# Changes to an antibody Fv against 5-hydroxyisourate hydrolase

Target, bacterial 5-hydroxyisourate hydrolase: MTHLTTHVLDSVCGEPAAGIAVTLAAAATPLAHGATDSDGRLALGPDRLEPGEYSLTFRTGDYFAARGTASFHPSVTVTFTVDDSGRHLHVPLLLSPFAYSTYRGS

Starting Fv: VH: QVQLQQSGPRLVRPSQTLSLTCAISGDSIKKWLNAWSWIRQSPSRGLEWLGRTFFASLPHNDYAVSVKSRITVNPDTSRNQFTLQLNSVTPEDTALYYCARFSIIKQDFDIWGQGTLVTVSS VL: QSALTQPASVSGSPGQSITISCTGTSSDIGAYGYVSWYQQHPDKAPKVLLYEVSKRPSGVSSRFSGSKSGNTASLTISGLQAEDQADYHCSSLASPTGRVFGGGTKLTVL

This is the structural model for those sequences.
Amino acid sequence: MTHLTTHVLDSVCGEPAAGIAVTLAAAATPLAHGATDSDGRLALGPDRLEPGEYSLTFRTGDYFAARGTASFHPSVTVTFTVDDSGRHLHVPLLLSPFAYSTYRGS
Amino acid sequence: QVQLQQSGPRLVRPSQTLSLTCAISGDSIKKWLNAWSWIRQSPSRGLEWLGRTFFASLPHNDYAVSVKSRITVNPDTSRNQFTLQLNSVTPEDTALYYCARFSIIKQDFDIWGQGTLVTVSS
Amino acid sequence: QSALTQPASVSGSPGQSITISCTGTSSDIGAYGYVSWYQQHPDKAPKVLLYEVSKRPSGVSSRFSGSKSGNTASLTISGLQAEDQADYHCSSLASPTGRVFGGGTKLTVL
Repeated sequence: MTHLTTHVLDSVCGEPAAGIAVTLAAAATPLAHGATDSDGRLALGPDRLEPGEYSLTFRTGDYFAARGTASFHPSVTVTFTVDDSGRHLHVPLLLSPFAYSTYRGS
Repeated sequence: QVQLQQSGPRLVRPSQTLSLTCAISGDSIKKWLNAWSWIRQSPSRGLEWLGRTFFASLPHNDYAVSVKSRITVNPDTSRNQFTLQLNSVTPEDTALYYCARFSIIKQDFDIWGQGTLVTVSS
Repeated sequence: QSALTQPASVSGSPGQSITISCTGTSSDIGAYGYVSWYQQHPDKAPKVLLYEVSKRPSGVSSRFSGSKSGNTASLTISGLQAEDQADYHCSSLASPTGRVFGGGTKLTVL
């Protein structure tokens, strides 16, 4: 059971953003790499993350470039804190060519 | 309790390969967020980070620029240990060699081996 | 060679406070908040005192404190005790994968 998950939704078409490369890192050290599946979802990293500060970097520019869509952000990095509760953590991304939003999900 | 136990020869001739082993007890070499490192100490240079190996989704190795052409750090997951190989040594490689556990989250070396003094001389 | 500059020695009397400096560059200490400090007694391996500039691991006395300003990090030892006599090393992140150490400081407790 993976501690960290994400979900990327392409806000332009309302569809999952499949094939987005994502990197999990701590203190500038890459820990895991993966890509969103056909439902725009990815589980990344171990079953338990130690408490600390982490980041997810989404290679969103490559996603839009592959679709012939102009975009502003070559990538999106979301920094977040893992506490000592051990609770599952969901860090989703709502993605548009010139904007994005993220929030703590469930 | 995590402990690191070093072993290997203390005398190496110039041009040969320095080879040291660090055995891990109380922790797993495959555990995420820990890197397994080699650091050496000499009077002229103080502490000098040489390199590390760690596991995440795939194994990773990082080496100091000063030794990158001569160094290999190899994990051995079946024996829960890791090795240092430093090729083509010279007397300037004479030092007290430590293995250490590095926390990727904290960016510190929190567990150290006992040290192995290696002399490079003919 | 050492990329971080520390004084070769410092001294103090029991009960005093002393500070050990560690000066780097805008590419290491100035760029990152990942400075750590190590205490090393003679013939012993180093022991971590501080990480992330000022955080203490469990079991490290609150007499040890740390700070950073610009390219310089500082270790302060308050209430100096005889057992504090040791070598002290700083270390910093210098690139995503690289680490540097200071040259070390010998603390003498008079």

All structures and shifts in binding were predicted by computation, and none was confirmed by measurement.

## H:A56Y and L:P96Q

The first mutant combined H:A56Y in CDR-H2 with L:P96Q in CDR-L3 (H: and L: mark the binder's sequentially numbered heavy and light chains; target residues have no prefix). H:A56 had packed on L31, while L:P96 had grazed A28 and T29. The prediction flagged a large affinity loss. No reliable pose emerged, leaving the cause unclear.

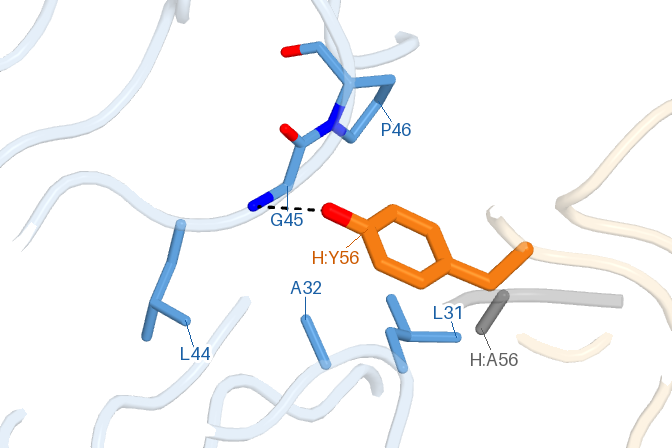
H:A56Y near L31, A32 and P46, with the old side chain gray, the new one orange and target residues blue. Each close-up shows one of several predicted models, with close polar atoms joined by dashes; a bond that most other predictions lack is treated as absent in the text.

## H:L33F and H:H60Y

H:L33, in CDR-H1, had contacted L31, E50 and Y54; H:H60, in CDR-H2, had no steady partner. Predicted affinity following H:L33F and H:H60Y turned out higher, and this mutant became the parent sequence. H:F33 additionally reached P46 and L49, perhaps filling a hydrophobic patch, while H:Y60 brushed P30 through H33. H:S57 gained a hydrogen bond to the L31 backbone, and H:W32 lost A32.

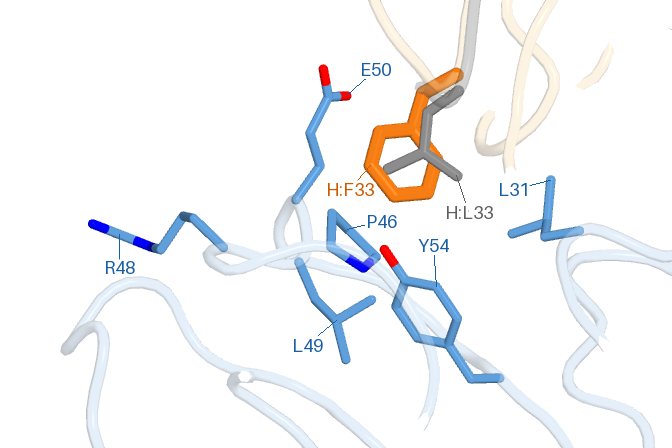
H:L33F among L31, P46, L49, E50 and Y54.

## H:Q107E

H:Q107E put a charge on a CDR-H3 residue that had rested against A27. With it, the modelled complex was more stable, and the change was kept. H:E107 still touched only A27, but H:R52 and L:R99 gained hydrogen bonds to T29, and L:L93 packed on A28. The benefit may therefore have been indirect.

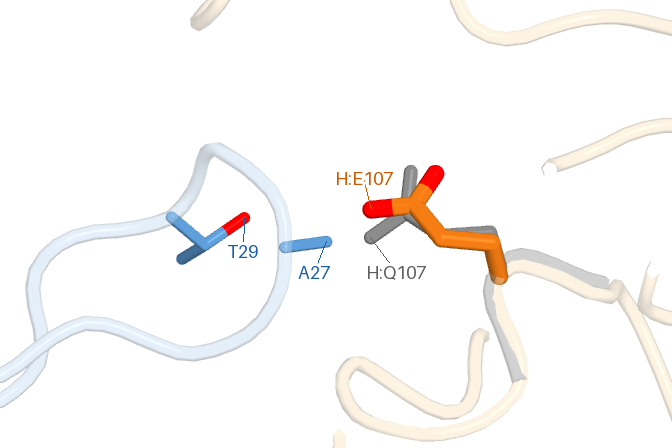
H:Q107E beside A27 and T29.

## H:S57G

H:S57G removed a CDR-H2 serine that had packed on A32 and made two hydrogen bonds to the L31 backbone. The mutant was predicted to perform worse than the parent sequence. Glycine held no steady contact, and the parent's hydrogen bond from H:Y60 to H33 vanished, possibly because the loop loosened.

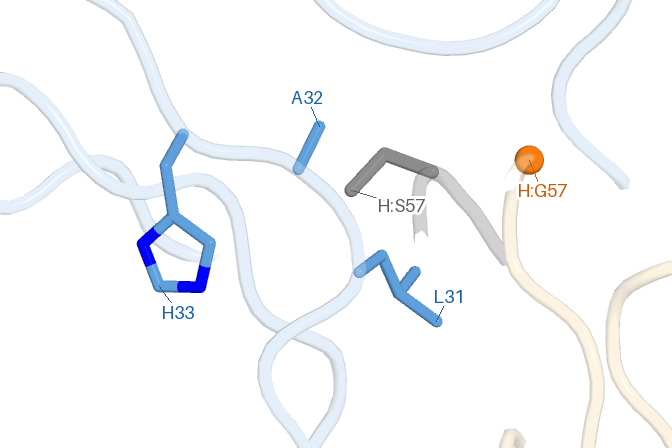
H:S57G beside L31, A32 and H33.

## H:Y60K and L:L93Y

H:Y60 had hydrogen-bonded to H33, and L:L93, in CDR-L3, had leaned on A28. Given H:Y60K and L:L93Y, binding was expected to fall far short of the parent sequence. The mutant could not be placed with confidence, and neither change could be singled out.

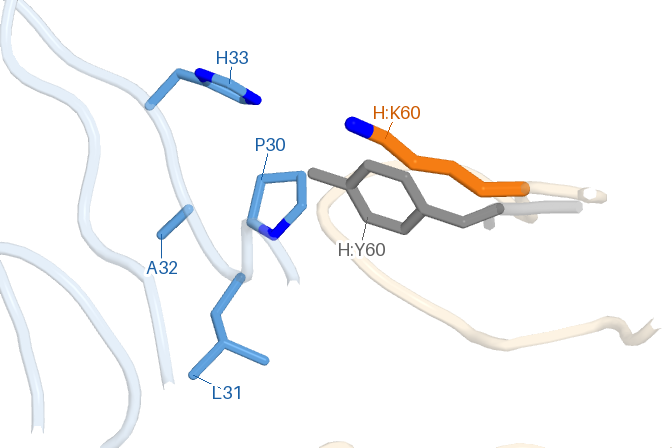
H:Y60K near P30 through H33, overlaid on the parent's pose.

## H:S57N

H:S57N put an amide where serine had engaged L31 and A32. The computed interface was likely worse than that of the parent sequence. Asparagine retained A32 but lost both bonds to L31, and H:Y60 lost its bond to H33. Polarity alone apparently did not suffice at this strand.

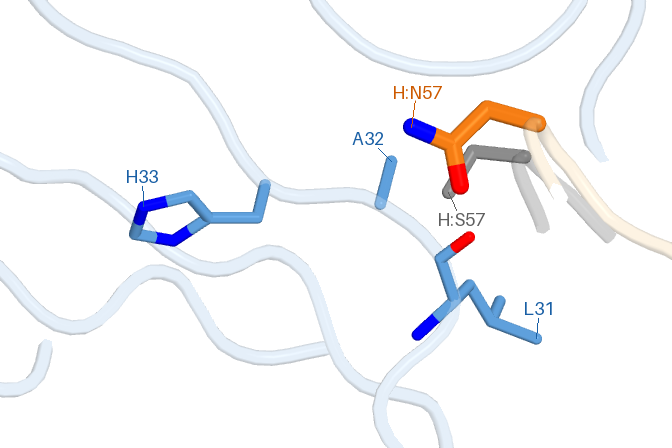
H:S57N beside L31, A32 and H33.

## H:W32Y and H:I105E

H:W32Y replaced a CDR-H1 ring covering L31, G45 and P46, and H:I105E replaced a CDR-H3 contact with Y54. The pair was flagged for a large predicted drop in affinity. Burying a carboxylate is generally costly, but there was no dependable pose to support that explanation.

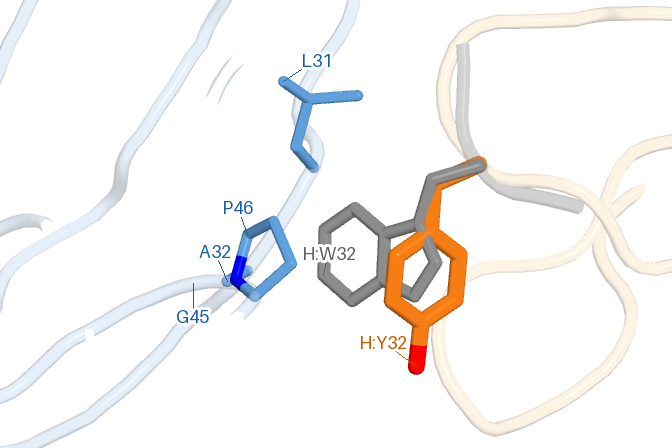
H:W32Y near L31, G45 and P46, overlaid on the parent's pose.

## H:F33V

H:F33 had spanned L31, P46, L49, E50 and Y54. After H:F33V, computed affinity came out much lower. Valine reached only E50, so its short, branched side chain probably left the hydrophobic patch uncovered.

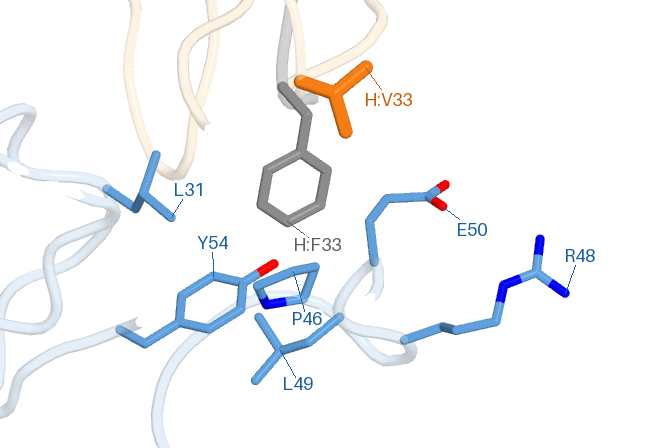
H:F33V among L31, P46, L49, E50 and Y54.

## H:Y60L

H:Y60L exchanged the tyrosine bonded to H33 for an aliphatic residue. Once the binder acquired it, the predicted complex was less stable. Leucine merely skimmed P30, and its lack of a hydrogen-bonding side chain plausibly explained the loss.

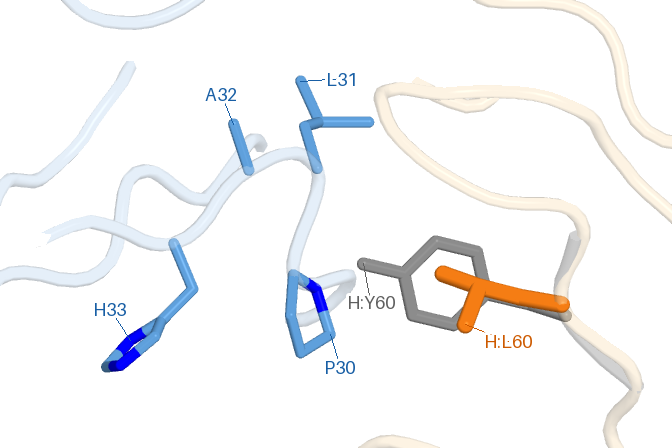
H:Y60L near P30 through H33.

## H:F33L and H:Y60H

H:F33L and H:Y60H restored two starting residues, at the patch around P46 and at the bond to H33. In the prediction, this mutant performed far worse than the parent sequence. Leucine kept L31, E50 and Y54 but missed P46 and L49, histidine found no lasting partner, and H:S57 lost one bond to L31. Both replacements seemed to lack reach.

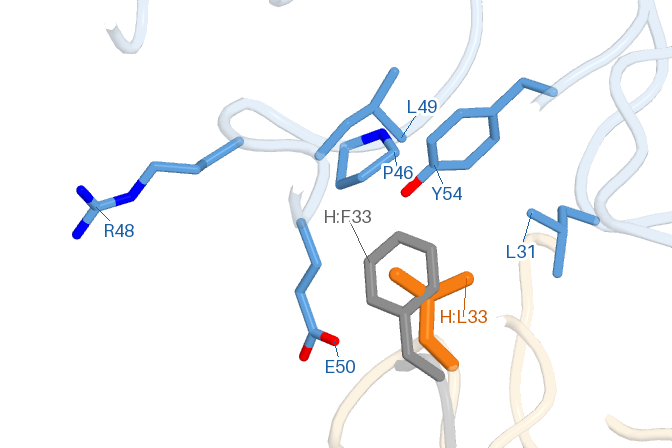
H:F33L, from the double mutant, among L31, P46, L49, E50 and Y54.

## H:F33L alone

H:F33L next replaced the ring contacting L31, P46, L49, E50 and Y54 while leaving H:Y60 in place. This mutant was expected to trail the parent sequence in binding. Leucine held only L31 and E50. The loss was milder than with both reversions, suggesting that H:F33 and H:Y60 each contributed.

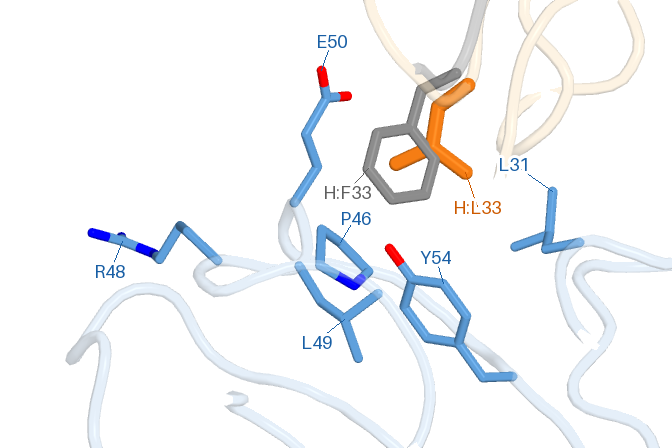
H:F33L among L31, P46, L49, E50 and Y54.

## H:I105L and L:L93W

H:I105L reshaped the side chain against Y54, and L:L93W enlarged the one against A28. The modelled interface was likely much poorer than that of the parent sequence. Both contacts survived and H:L105 added E50, but L:R99 lost its bond to T29. Tryptophan may have disturbed CDR-L3, although the contacts hardly explained so large a drop.

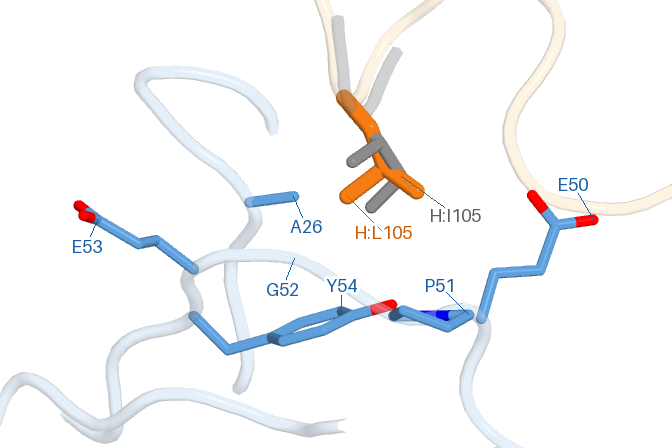
H:I105L near A26, E50 and Y54.

## H:W32S

H:W32S removed the indole lying across L31, G45 and P46. The calculation flagged a large loss of affinity. Serine only brushed P46 and E50, and H:S57 lost one bond to L31. A small polar group presumably could not replace such a broad packing surface.

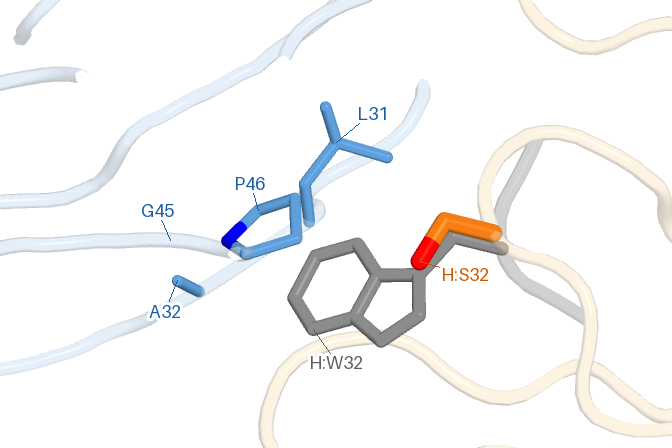
H:W32S near L31, A32, G45 and P46.

## H:F54L

H:F54, in CDR-H2, had packed against T29. Predicted affinity following H:F54L was far lower. Leucine scarcely reached T29, and three hydrogen bonds disappeared: H:R52 to T29, H:Y60 to H33, and the backbone pairing of H:S57 with L31. The ring probably braced the whole loop.

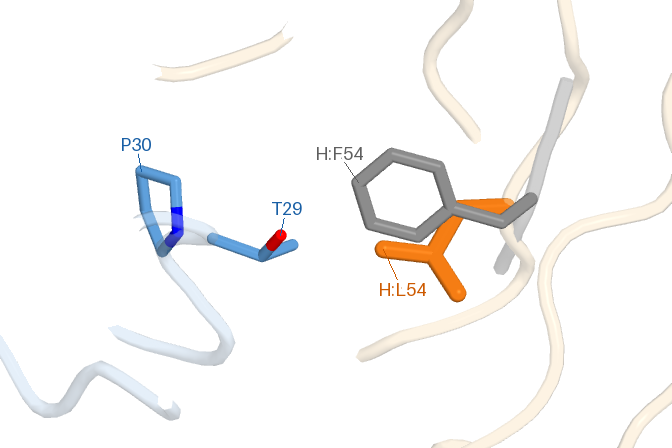
H:F54L beside T29 and P30.

## L:Y34R

L:Y34R replaced the CDR-L1 tyrosine resting on A27. With this change, the modelled complex was about as stable as before, and the parent sequence was retained. Arginine lightly touched A27 and E53, while L:L93 lost A28 and L:R99 lost its bond to T29. Attraction to E53 may have offset those losses.

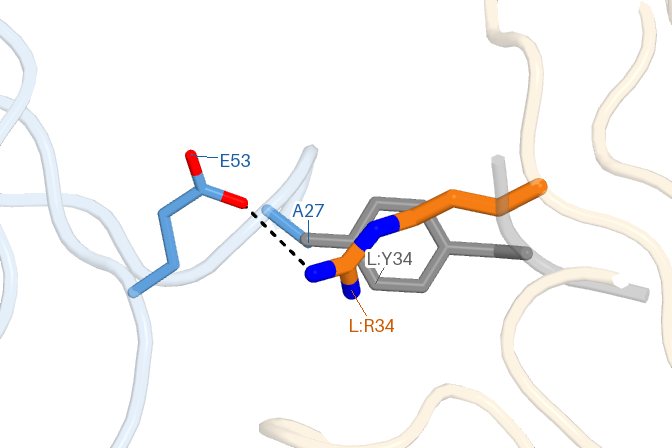
L:Y34R near A27 and E53.

## H:W32F

H:W32F offered a smaller aromatic ring where tryptophan had covered L31, G45 and P46. Against the target, its predicted performance was below that of the parent sequence. Phenylalanine kept L31 and P46 but missed G45. It cost less than serine had, consistent with a preference for broad aromatic coverage.

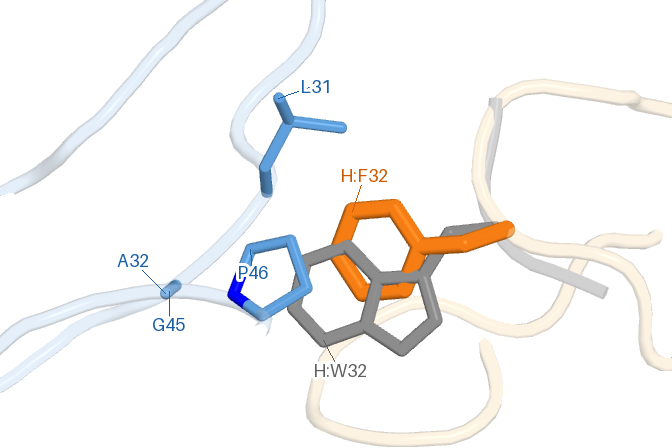
H:W32F near L31, A32, G45 and P46.

## H:S57D

H:S57D introduced a carboxylate where serine had bonded to L31 and packed on A32. The mutant was expected to surpass the parent sequence in binding, and replaced it. Aspartate kept the backbone pairing with L31, packed on L31 and A32, and hydrogen-bonded to both the backbone and side chain of H33. H:W32 also regained A32. Since similarly sized asparagine had fared worse, the charge or paired acceptor oxygens probably mattered.

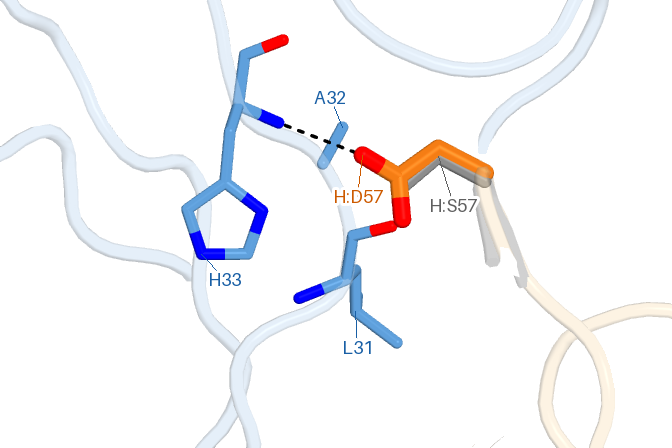
H:S57D beside L31, A32 and H33.

## H:Y60T

H:Y60T shortened a residue that now both packed on H33 and hydrogen-bonded to it. The predicted interface was likely worse than that of the new parent sequence. Threonine made no consistent contact, and H:D57 lost its bond to the H33 side chain, suggesting that tyrosine had helped position that histidine.

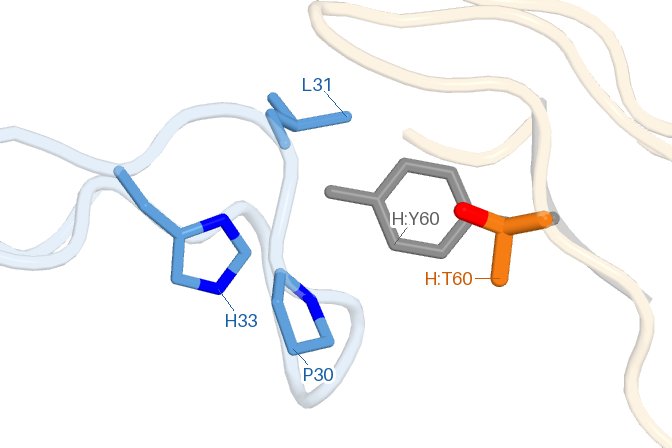
H:Y60T near P30, L31 and H33.

## The resulting sequence

The best design carried H:L33F, H:S57D, H:H60Y and H:Q107E. It had a confidently modelled interface and was predicted to bind far better than the start.

Final Fv: VH: QVQLQQSGPRLVRPSQTLSLTCAISGDSIKKWFNAWSWIRQSPSRGLEWLGRTFFADLPYNDYAVSVKSRITVNPDTSRNQFTLQLNSVTPEDTALYYCARFSIIKEDFDIWGQGTLVTVSS VL: QSALTQPASVSGSPGQSITISCTGTSSDIGAYGYVSWYQQHPDKAPKVLLYEVSKRPSGVSSRFSGSKSGNTASLTISGLQAEDQADYHCSSLASPTGRVFGGGTKLTVL

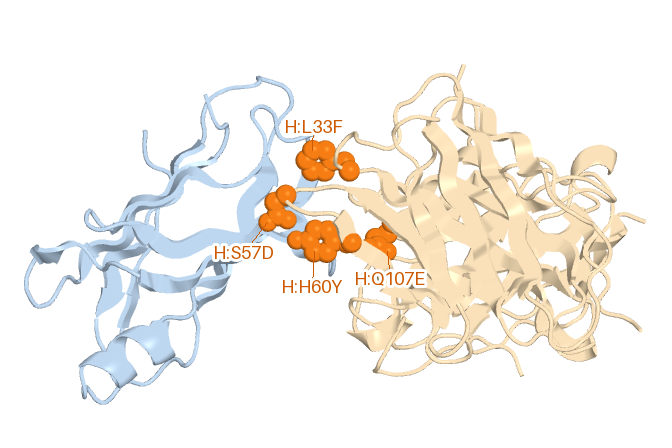
The final complex, with the target pale blue, the binder pale orange and side chains that differ from the start as orange spheres.

## What the predictions favored

The predictions favored large aromatics in CDR-H1: H:W32 over L31, A32, G45 and P46, and H:F33 against L31, P46, L49, E50 and Y54. At both positions, the smaller the single replacement, the greater the predicted cost.

Along the strand from T29 to H33, they favored hydrogen bonds supported by rings in CDR-H2: H:F54 and H:R52 at T29, H:D57 paired with the L31 backbone, and both H:D57 and H:Y60 engaging H33. In CDR-H3, H:E107 was preferred to glutamine, while in CDR-L1, L:Y34 could give way to arginine.

They argued against shrinking those four heavy-chain aromatics, or placing glycine or asparagine at H:57. Larger residues at H:A56 or L:L93, and replacements of H:I105 or L:P96, appeared only in strongly disfavored pairs, so their individual effects remained unresolved.